The target is a redoxin family protein from the Xanthomonadaceae. The site is mostly helical: one stretch offers a largely nonpolar surface around a proline, while a second is rich in arginine and lysine and leads into a loop bearing an aspartate. The binder is an antibody Fv, numbered sequentially along each chain. Every structure and outcome here was computed, and none was measured.

Target sequence: MLVEFWTYTCSNCLNVAPYVHQWHARYAPQGLRVIGVHTPEFAHEGLPGNVRKAIARLDITWPVVQDNQYRIWNAWGNRFWPALYLLDRQGRVVYRHYGEGDYARTESEIQRLLASP

Starting design: VH: EVQLQESGPSLVKPSQTLSLTCSVTGDSVTSGFWSWIRKFPGNKLEYMGYIFSDISTNYHPSLKSRISITRDTSKNQHYLQLSSVTTEDTATYYCANTGLKYWGEGTLVTVSA VL: DIVLTQSPATLSVTPGDSVSLSCRASQSIYRILHWYQQKSHESPRLLIKYMFVLESGIPSRFSGSGSGTDFTLSINSVETEDFGMYFCQQNLEDSYTFGGGTKLEIK

Computed backbone of the complex, before any changes:
């Protein structure tokens, strides 16, 4: 499972979005689950209508949960937008990456996880 | 699969209102964006506007005073109305879904006296 | 308004050639740029979204690159079916604009 913490006005998140689209298209048929956690940086980003409109505009077809109270953010100890967490079948975090970049490494870890029983 | 089909008149007189229907199958007009785009002679595309699932609309600034996009959820259709047309509104009109992935076949509308 | 400027307006090539089509944005649109193909008497067809994500069913000879304001659609070894119009499109924020198009034609 790949989990992304993001907010729709974040420029770094917008720069990462194409890679998440590509990984979802390539690896969802192989069993990758992609989940977005939308954690607002500004108050207007928490409005459900604004988030739904952004999800539709950005063509996000994977599930997104709203984390307006930072409950998921704090429970995961996250500190950055964007942040990527890769979980194994037992729900353990086996890889994490903060910010833009390192896309080849992240994809390599996705492939390695999908090859594991 | 999402399918869209435009229908309406092919000839409209100047100063009249152009009215087009987009019939949608394979998805609900209550989900996502439902858009109108036109292609002018000379192959220029213009995004005209959308209606979103919460019935909010957004229109190209140059069209704001003359355009209305609405929907009928029971018929699964959305509509374009463009008032006070001139010959400059002659174009092929397309409807499209969220992300502009699926487009209708397009309908040529000629504005002529 | 974000203006997209495509060049060249027309590109004449022989099948088998490799080509590059340019799209420039008047301001940064990050990677939120999409490419469409439109053949005569057809509706536009989405080729590439988010600068480089190839749509299902699109041949791998199509690719996209760039960043910020400068974007390129590349076609390696043009086939006869590839001739037609190519448009770039952006939808950053609630702003939707198309480029003026590039016509790819047989030499």
């Amino acid at each position: 499972m790949l989990v992304e913490f993001w907010t729709y006005t974040c420029s770094n998140c917008l720069n990462v979005a194409p890679y998440v689209h590509q990984w979802h298209a390539r690896y969802a048929p192989q069993g990758l689950r992609v989940i977005g956690v939308h954690t607002p940086e500004f108050a207007h980003e928490g409005l459900p209508g604004n988030v739904r409109k952004a999800i539709a505009r950005l063509d996000i077809t994977w599930p997104v949960v709203q984390d307006n109270q930072y409950r998921i953010w704090n429970a995961w100890g996250n500190r950055f937008w964007p942040a990527l967490y890769l979980l194994d079948r037992q729900g353990r975090v086996v890889y994490r990456h903060y910010g833009e970049g390192d896309y080849a490494r992240t994809e390599s870890e996705i492939q390695r996880l999908l090859a594991s029983p | 699969e999402v399918q869209l089909q435009e229908s309406g008149p092919s000839l409209v007189k100047p100063s009249q209102t152009l009215s087009l229907t987009c019939s949608v199958t394979g998805d609900s007009v209550t989900s996502g964006f439902w858009s109108w785009i036109r292609k002018f002679p000379g192959n220029k595309l213009e995004y005209m506007g959308y209606i979103f699932s919460d019935i909010s609309t957004n229109y190209h600034p140059s069209l704001k005073s003359r355009i209305s996009i609405t929907r009928d959820t029971s018929k699964n259709q959305h509509y374009l109305q463009l008032s006070s047309v001139t010959t400059e509104d002659t174009a092929t009109y397309y409807c499209a879904n969220t992300g502009l992935k699926y487009w209708g076949e397009g309908t040529l509308v000629t504005v002529s006296a | 308004d974000i203006v997209l400027t495509q060049s060249p307006a027309t590109l004449s090539v022989t099948p088998g050639d490799s080509v590059s089509l340019s799209c420039r944005a008047s301001q940064s649109i990050y990677r939120i740029l999409h490419w469409y193909q439109q053949k005569s008497h057809e509706s536009p067809r989405l080729l590439i979204k988010y600068m480089f994500v190839l749509e299902s069913g699109i041949p791998s000879r199509f690719s996209g690159s760039g960043s910020g304001t400068d974007f390129t659609l590349s076609i390696n070894s043009v086939e006869t079916e590839d001739f037609g119009m190519y448009f770039c499109q952006q939808n950053l924020e609630d702003s939707y604009t198309f480029g003026g198009g590039t016509k790819l034609e047989i030499k």

In the starting model, the light chain covered the target from Ser11 to Gln22 and reached across to Arg57, Leu58 and Asp59. The heavy chain lay against target Arg52, Lys53, Ala56 and Arg57. This was the first working design.

The first mutant changed light-chain phenylalanine 52 to methionine and aspartate 94 to glutamine. The phenylalanine had packed against target Pro18, Tyr19 and Gln22, while the aspartate only grazed Arg57. The pair was predicted to confer greatly diminished binding. No reliable complex emerged, so it was unclear whether a flexible chain in place of the ring or the lost charge was responsible.

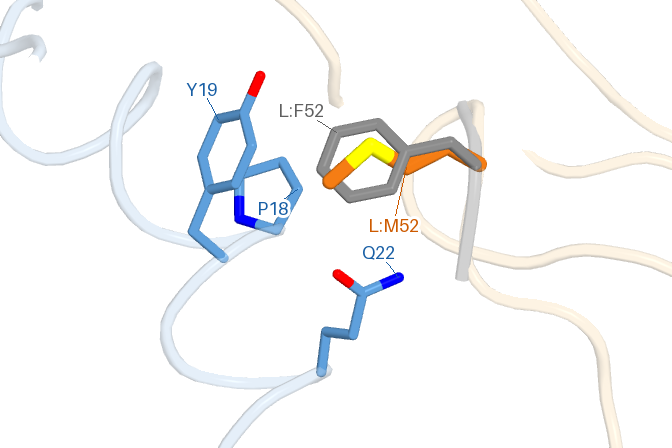
Light-chain phenylalanine 52 to methionine beside target Pro18, Tyr19 and Gln22, with the old side chain gray, the new one orange and target residues blue. The close-ups each come from a single predicted structure, whose polar contacts are dashed; only those that persist from model to model count as bonds in the text.

Next came light-chain arginine 31 to lysine and asparagine 91 to serine. The arginine had lain on target Pro18 and hydrogen-bonded to the Asn15 backbone, and the asparagine had bonded to the Arg57 backbone. The predicted interface became stronger, and this became the working design. Both hydrogen bonds disappeared, although the lysine stayed on Pro18. Meanwhile, target Arg57 gained a backbone hydrogen bond from light-chain Leu92, a salt bridge with light-chain Asp94 and packing from light-chain Tyr96. The smaller serine may have let CDR-L3 settle around it, though neither mutation was tested alone.

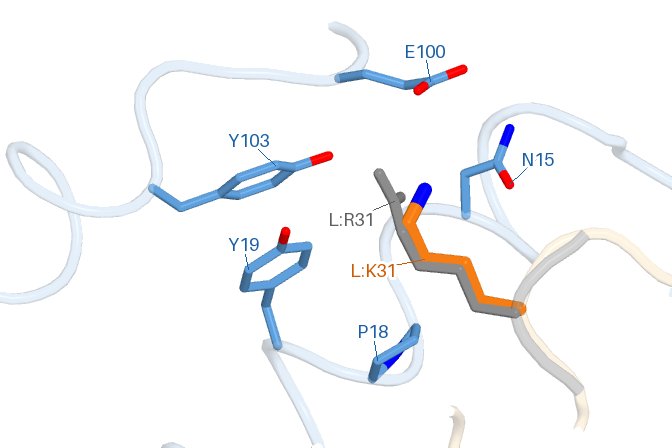
Light-chain arginine 31 to lysine, with target Asn15, Pro18 and Tyr19.

Heavy-chain aspartate 54 to asparagine was then paired with light-chain tyrosine 96 to tryptophan. The aspartate had no steady contact, and the tyrosine had packed against target Arg57. In the prediction, this mutant bound far worse than the working design and could not be placed with confidence. The larger ring may have crowded Arg57, or the lost negative charge may have mattered near this basic helix.

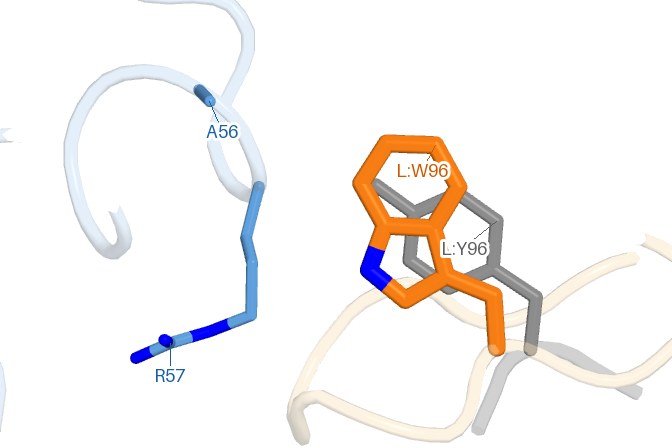
Light-chain tyrosine 96 to tryptophan, with target Ala56 and Arg57.

The next mutant carried heavy-chain threonine 98 to arginine and light-chain lysine 31 to glutamine, replacing residues that rested on target Ala56 and Pro18, respectively. The computed change was a large decrease in binding. The glutamine still packed on Pro18, but the arginine left Ala56 and merely brushed target Asp59 and Thr61. A long, charged side chain probably fitted poorly where a compact one had met the alanine.

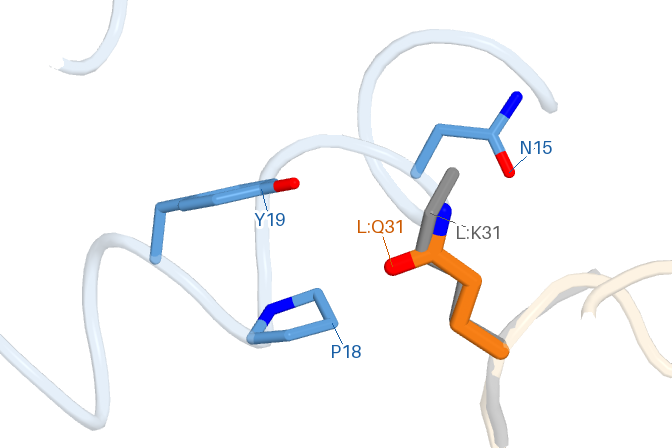
Light-chain lysine 31 to glutamine, with target Asn15, Pro18 and Tyr19.

Light-chain tyrosine 30 to leucine and aspartate 94 to lysine followed. The tyrosine had covered target Ser11, Leu14 and Asn15, and the aspartate had formed the salt bridge with Arg57. These mutations left the modelled hold on the target much looser. The leucine retained Ser11 and Leu14, whereas the lysine made no lasting contact. Reversing a charge beside an arginine seemed the likelier cause.

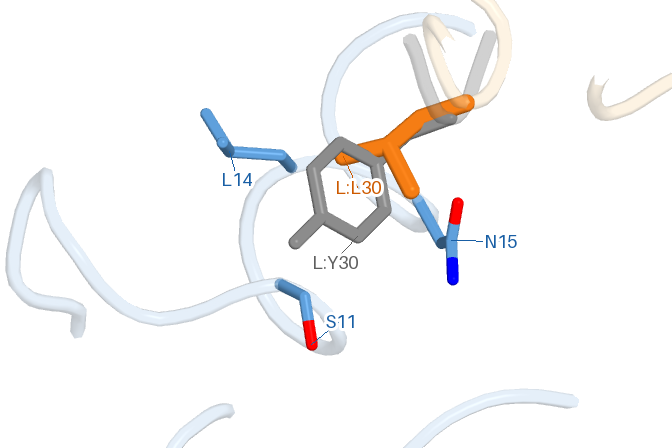
Light-chain tyrosine 30 to leucine, with target Ser11, Leu14 and Asn15.

Another mutant combined light-chain isoleucine 32 to phenylalanine, tyrosine 50 to glutamine and valine 53 to serine. The isoleucine had touched target Leu14, and the valine Pro18 and Gln22. The tyrosine had packed against Pro18, His21 and Leu58 while hydrogen-bonding to the Leu58 backbone. The set was expected to confer much poorer binding, and gave no dependable pose. Stripping nonpolar surface from around Pro18 was a plausible cost, as was the added bulk at Leu14.

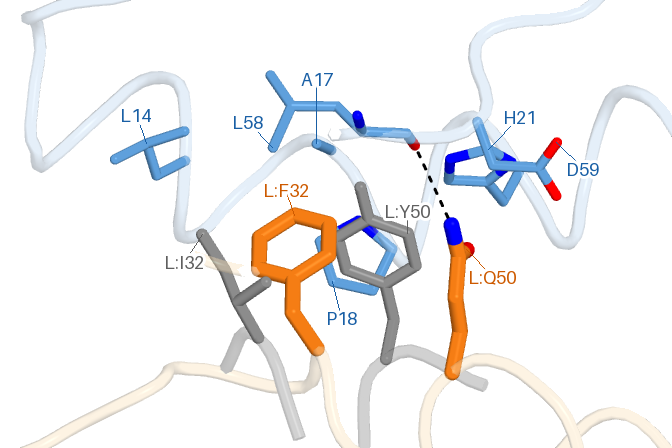
Light-chain tyrosine 50 to glutamine and isoleucine 32 to phenylalanine, with target Leu14, Pro18, His21 and Leu58.

Light-chain tyrosine 30 to phenylalanine came with lysine 31 to tyrosine. The old residues had lain against target Ser11, Leu14 and Asn15, and against Pro18, respectively. The predicted interface became far weaker, with no convincing placement. Losing a hydroxyl was the milder change, so I would suspect the rigid ring that replaced the slender lysine.

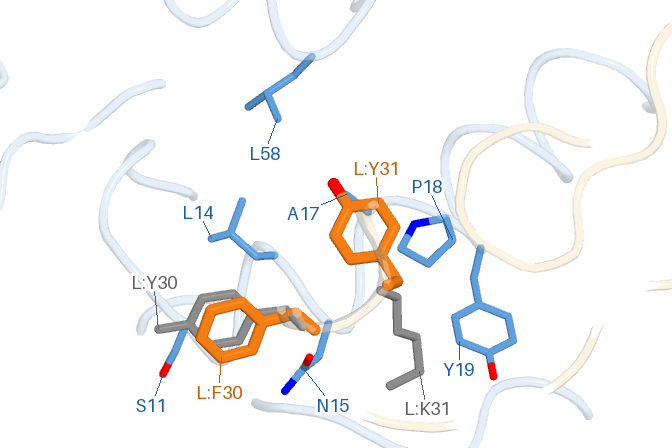
Light-chain tyrosine 30 to phenylalanine and lysine 31 to tyrosine, with target Ser11, Leu14, Asn15 and Pro18.

Heavy-chain serine 56 to leucine and light-chain serine 91 to tyrosine enlarged residues that had only skimmed target Lys53 and Arg57, respectively. This mutant was computed to bind far worse, and its pose was unresolved. Lightly touching serines need not have empty space beside them, and either replacement may have been too large.

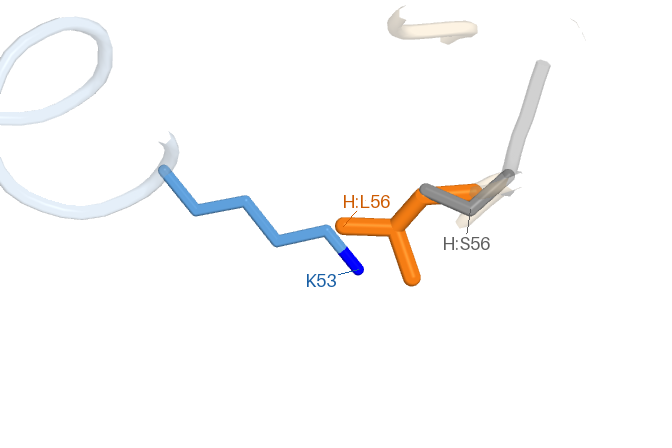
Heavy-chain serine 56 to leucine near target Lys53, with the mutant laid onto the earlier design's pose.

Then came heavy-chain phenylalanine 52 to isoleucine and light-chain tyrosine 96 to proline. The phenylalanine had spanned target Arg52, Lys53 and Ala56, and the tyrosine had packed against Arg57. Predicted binding showed essentially no change, and the working design was kept. The isoleucine scarcely reached Lys53 and the proline made no steady contact, but light-chain Ser91 gained a hydrogen bond to the Arg57 backbone. That may have compensated, though the contacts did not fully explain why losing both rings cost so little.

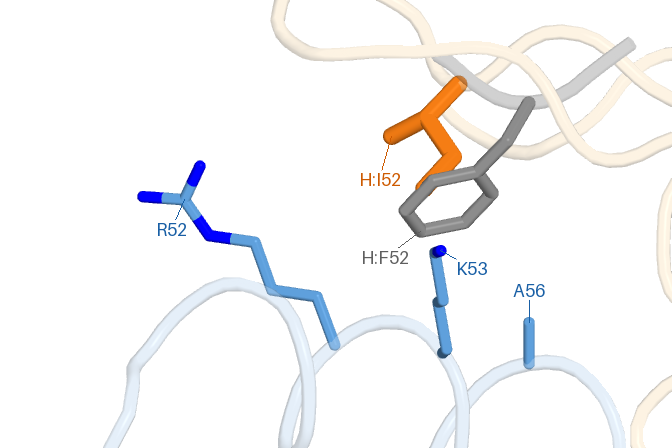
Heavy-chain phenylalanine 52 to isoleucine, with target Arg52, Lys53 and Ala56.

Heavy-chain phenylalanine 33 to leucine was combined with light-chain tyrosine 30 to leucine. The phenylalanine had contacted target Lys53, Ala56 and Arg57, and the tyrosine Ser11, Leu14 and Asn15. The pair left the predicted hold tighter and was carried forward. The heavy-chain leucine packed on Ala56, and the light-chain leucine on Ser11 and Leu14. Contacts shrank and so did not explain the gain, although smaller side chains may have seated more easily. The result also pointed to light-chain Lys94 as the problem in the earlier mutant carrying this light-chain leucine.

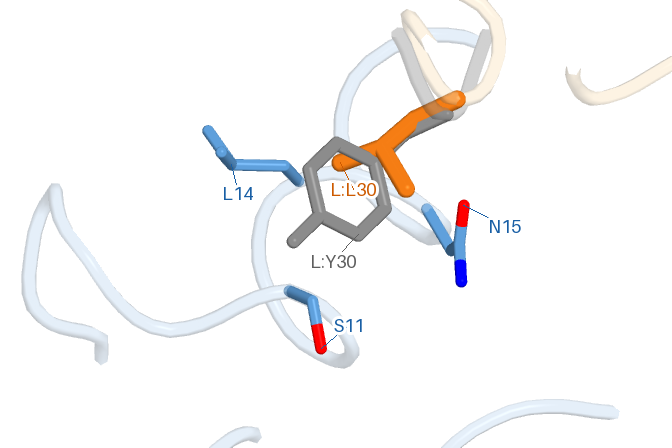
Light-chain tyrosine 30 to leucine, with target Ser11, Leu14 and Asn15.

The next mutant changed heavy-chain leucine 33 to isoleucine, heavy-chain phenylalanine 52 to isoleucine and light-chain serine 91 to glycine. The leucine had touched target Ala56, the phenylalanine Arg52, Lys53 and Ala56, and the serine, faintly, Arg57. Together they were predicted to confer diminished binding. Heavy-chain Ile33 kept Ala56, but heavy-chain Ile52 held only Lys53. A new salt bridge from heavy-chain Asp54 to target Arg52 and a hydrogen bond from light-chain Tyr96 to the Arg57 backbone did not make up the difference. Since heavy-chain Ile52 had been tolerated before, altered branching at its neighbor or a more flexible CDR-L3 may have contributed.

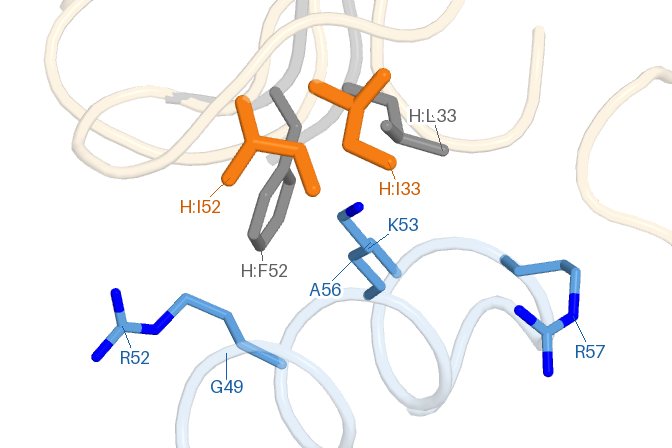
Heavy-chain phenylalanine 52 to isoleucine and leucine 33 to isoleucine, with target Arg52, Lys53, Ala56 and Arg57.

Light-chain phenylalanine 52 to aspartate and tyrosine 96 to asparagine replaced the rings lying on target Pro18, Tyr19 and Gln22, and on Arg57, respectively. The modelled interface became much weaker, and no trustworthy pose was found. The tyrosine had been dispensable once already, so a carboxylate against the proline and aromatic surface looked the greater liability.

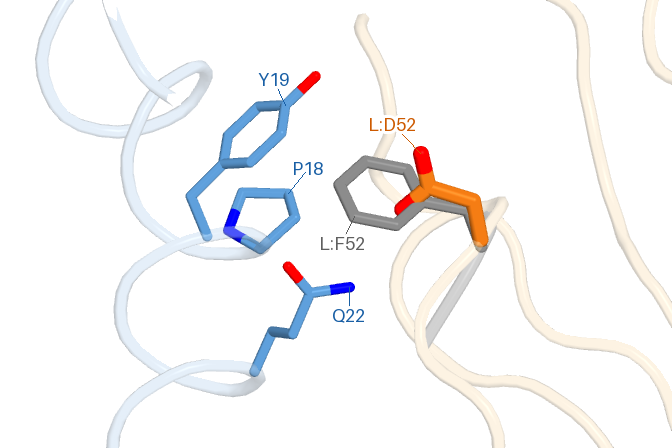
Light-chain phenylalanine 52 to aspartate, with target Pro18, Tyr19 and Gln22.

Heavy-chain phenylalanine 52 to tyrosine was next paired with light-chain phenylalanine 52 to asparagine. The heavy-chain ring had covered target Arg52, Lys53 and Ala56, and the light-chain ring Pro18, Tyr19 and Gln22. This mutant was expected to bind far worse, and its position was uncertain. A small polar group probably suited the Pro18 patch poorly, though the added hydroxyl could not be excluded.

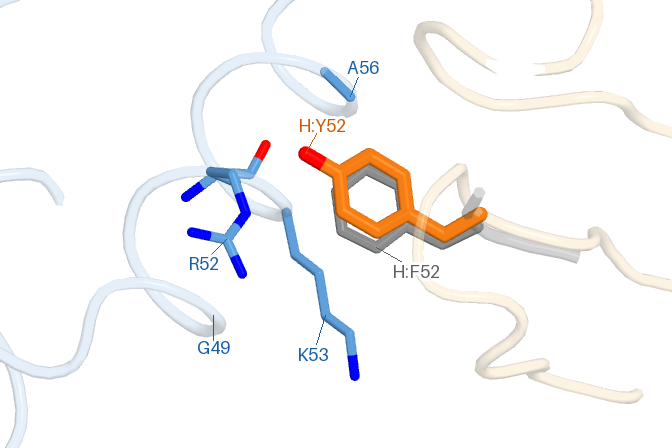
Heavy-chain phenylalanine 52 to tyrosine, with target Arg52, Lys53 and Ala56.

Heavy-chain isoleucine 55 to glutamate, light-chain phenylalanine 52 to isoleucine and light-chain serine 95 to leucine came together. Only the phenylalanine had steady contacts, with target Pro18, Tyr19 and Gln22. Computed binding increased, and this became the working design. The new isoleucine packed against Pro18 and Tyr19, and its backbone hydrogen-bonded to Gln22. Light-chain Lys31 gained packing on target Asn15 and a hydrogen bond to Tyr19, and light-chain Ile32 reached Leu58, although the light-chain Asp94 salt bridge was lost. A compact hydrophobe may have let the light chain sit closer. The other two new residues made no steady contact, but could have helped through charge or loop shape.

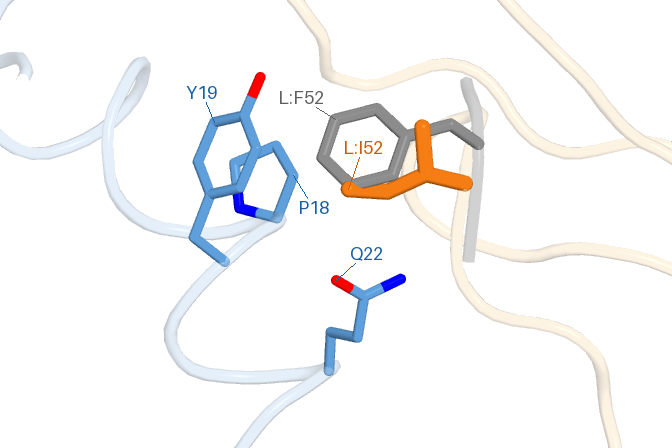
Light-chain phenylalanine 52 to isoleucine, with target Pro18, Tyr19 and Gln22.

Light-chain lysine 49 to leucine, tyrosine 50 to threonine and aspartate 94 to glutamate followed. The framework lysine had formed a salt bridge with target Asp59. The tyrosine had packed against Ala17, Pro18 and His21 and bonded to the Leu58 backbone, while the aspartate grazed Lys53 and Arg57. The predicted hold was left far looser, with no credible pose. Removing both the charge pair and the ring probably outweighed the conservative acid exchange.

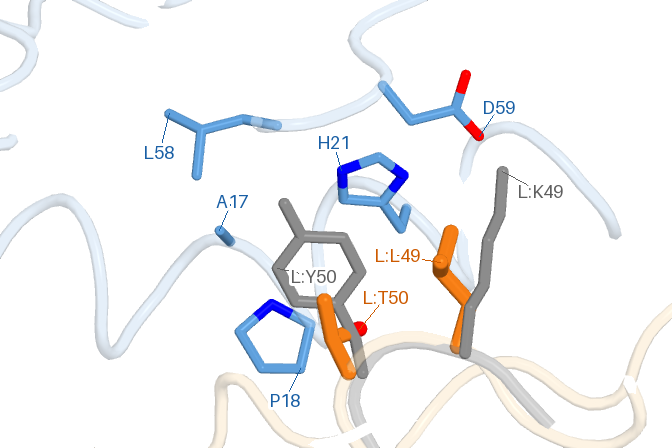
Light-chain tyrosine 50 to threonine and lysine 49 to leucine, with target Pro18, His21, Leu58 and Asp59, the mutant laid onto the earlier design's pose.

Heavy-chain phenylalanine 52 to alanine and serine 56 to valine altered the ring over target Arg52, Lys53 and Ala56 and the hydroxyl now hydrogen-bonded to Lys53. They were predicted to confer sharply diminished binding. Both new residues barely reached Lys53, and the hydrogen bonds from light-chain Ile52 and Tyr96 vanished. Heavy-chain Asp54 paired with target Arg52 and light-chain Tyr50 packed on Leu58, but losing nonpolar bulk and a polar anchor together apparently cost more.

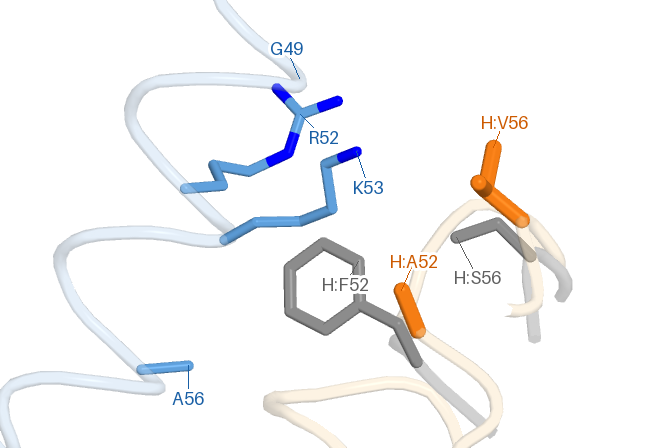
Heavy-chain phenylalanine 52 to alanine and serine 56 to valine, with target Arg52, Lys53 and Ala56.

Heavy-chain serine 56 to tyrosine and glycine 99 to valine were combined with light-chain tyrosine 96 to arginine. The serine had bonded to target Lys53, the glycine had brushed Asp59, and the tyrosine had packed against Arg57 and bonded to its backbone. The computed interface became far weaker. The new tyrosine packed on Lys53 and the valine on Asp59, but the arginine hardly touched Arg57. Light-chain Tyr50 gained packing on Leu58, while heavy-chain Phe52 lost Ala56 and light-chain Ile52 lost its bond to Gln22. Repulsion between the arginines, or added bulk shifting the Fv, could account for this.

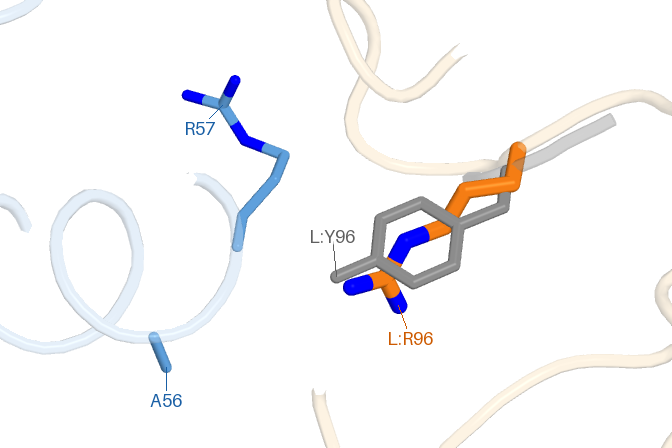
Light-chain tyrosine 96 to arginine, with target Ala56 and Arg57.

The best design therefore carried heavy-chain Leu33 and Glu55 with light-chain Leu30, Lys31, Ile52, Ser91 and Leu95. It was predicted to bind far better than the start, with a confidently modelled interface.

Final design: VH: EVQLQESGPSLVKPSQTLSLTCSVTGDSVTSGLWSWIRKFPGNKLEYMGYIFSDESTNYHPSLKSRISITRDTSKNQHYLQLSSVTTEDTATYYCANTGLKYWGEGTLVTVSA VL: DIVLTQSPATLSVTPGDSVSLSCRASQSILKILHWYQQKSHESPRLLIKYMIVLESGIPSRFSGSGSGTDFTLSINSVETEDFGMYFCQQSLEDLYTFGGGTKLEIK

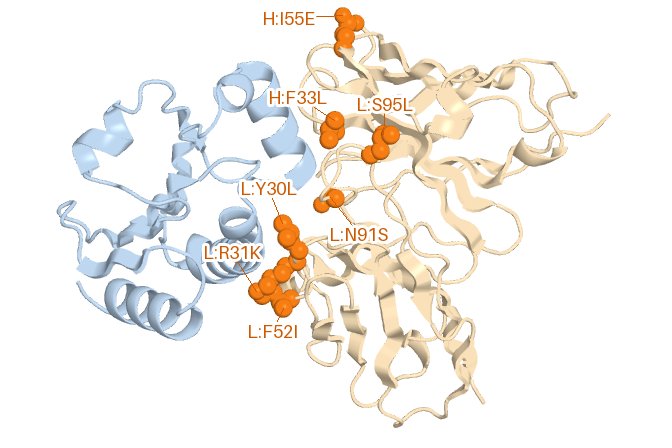
The whole final complex, with the target pale blue, the binder pale orange and side chains that differ from the start as orange spheres.

Because mutations always came in groups, the preferences at single positions remain inferences. Around target Leu14, Pro18 and Tyr19, the predictions favor medium-sized hydrophobes, as in light-chain Leu30, Ile32, Ile52 and Val53, with light-chain Lys31 lying along the helix and bonding to Tyr19. They favor keeping light-chain Tyr50 and Lys49, which engage the target's Leu58 backbone and Asp59 side chain. On the basic helix, they favor compact heavy-chain Leu33 and Thr98 at Ala56, a sizeable hydrophobe such as heavy-chain Phe52 over Arg52 and Lys53, and heavy-chain Ser56 bonding to Lys53. Target Arg57 was best served by hydrogen bonds involving the main chain, from light-chain Ser91, Leu92 and Tyr96, and its salt bridge was not essential. The predictions argue against new positive charge near Arg57, small polar or acidic residues at light-chain position 52, and bulky replacements at heavy-chain positions 56 and 98 or light-chain position 91.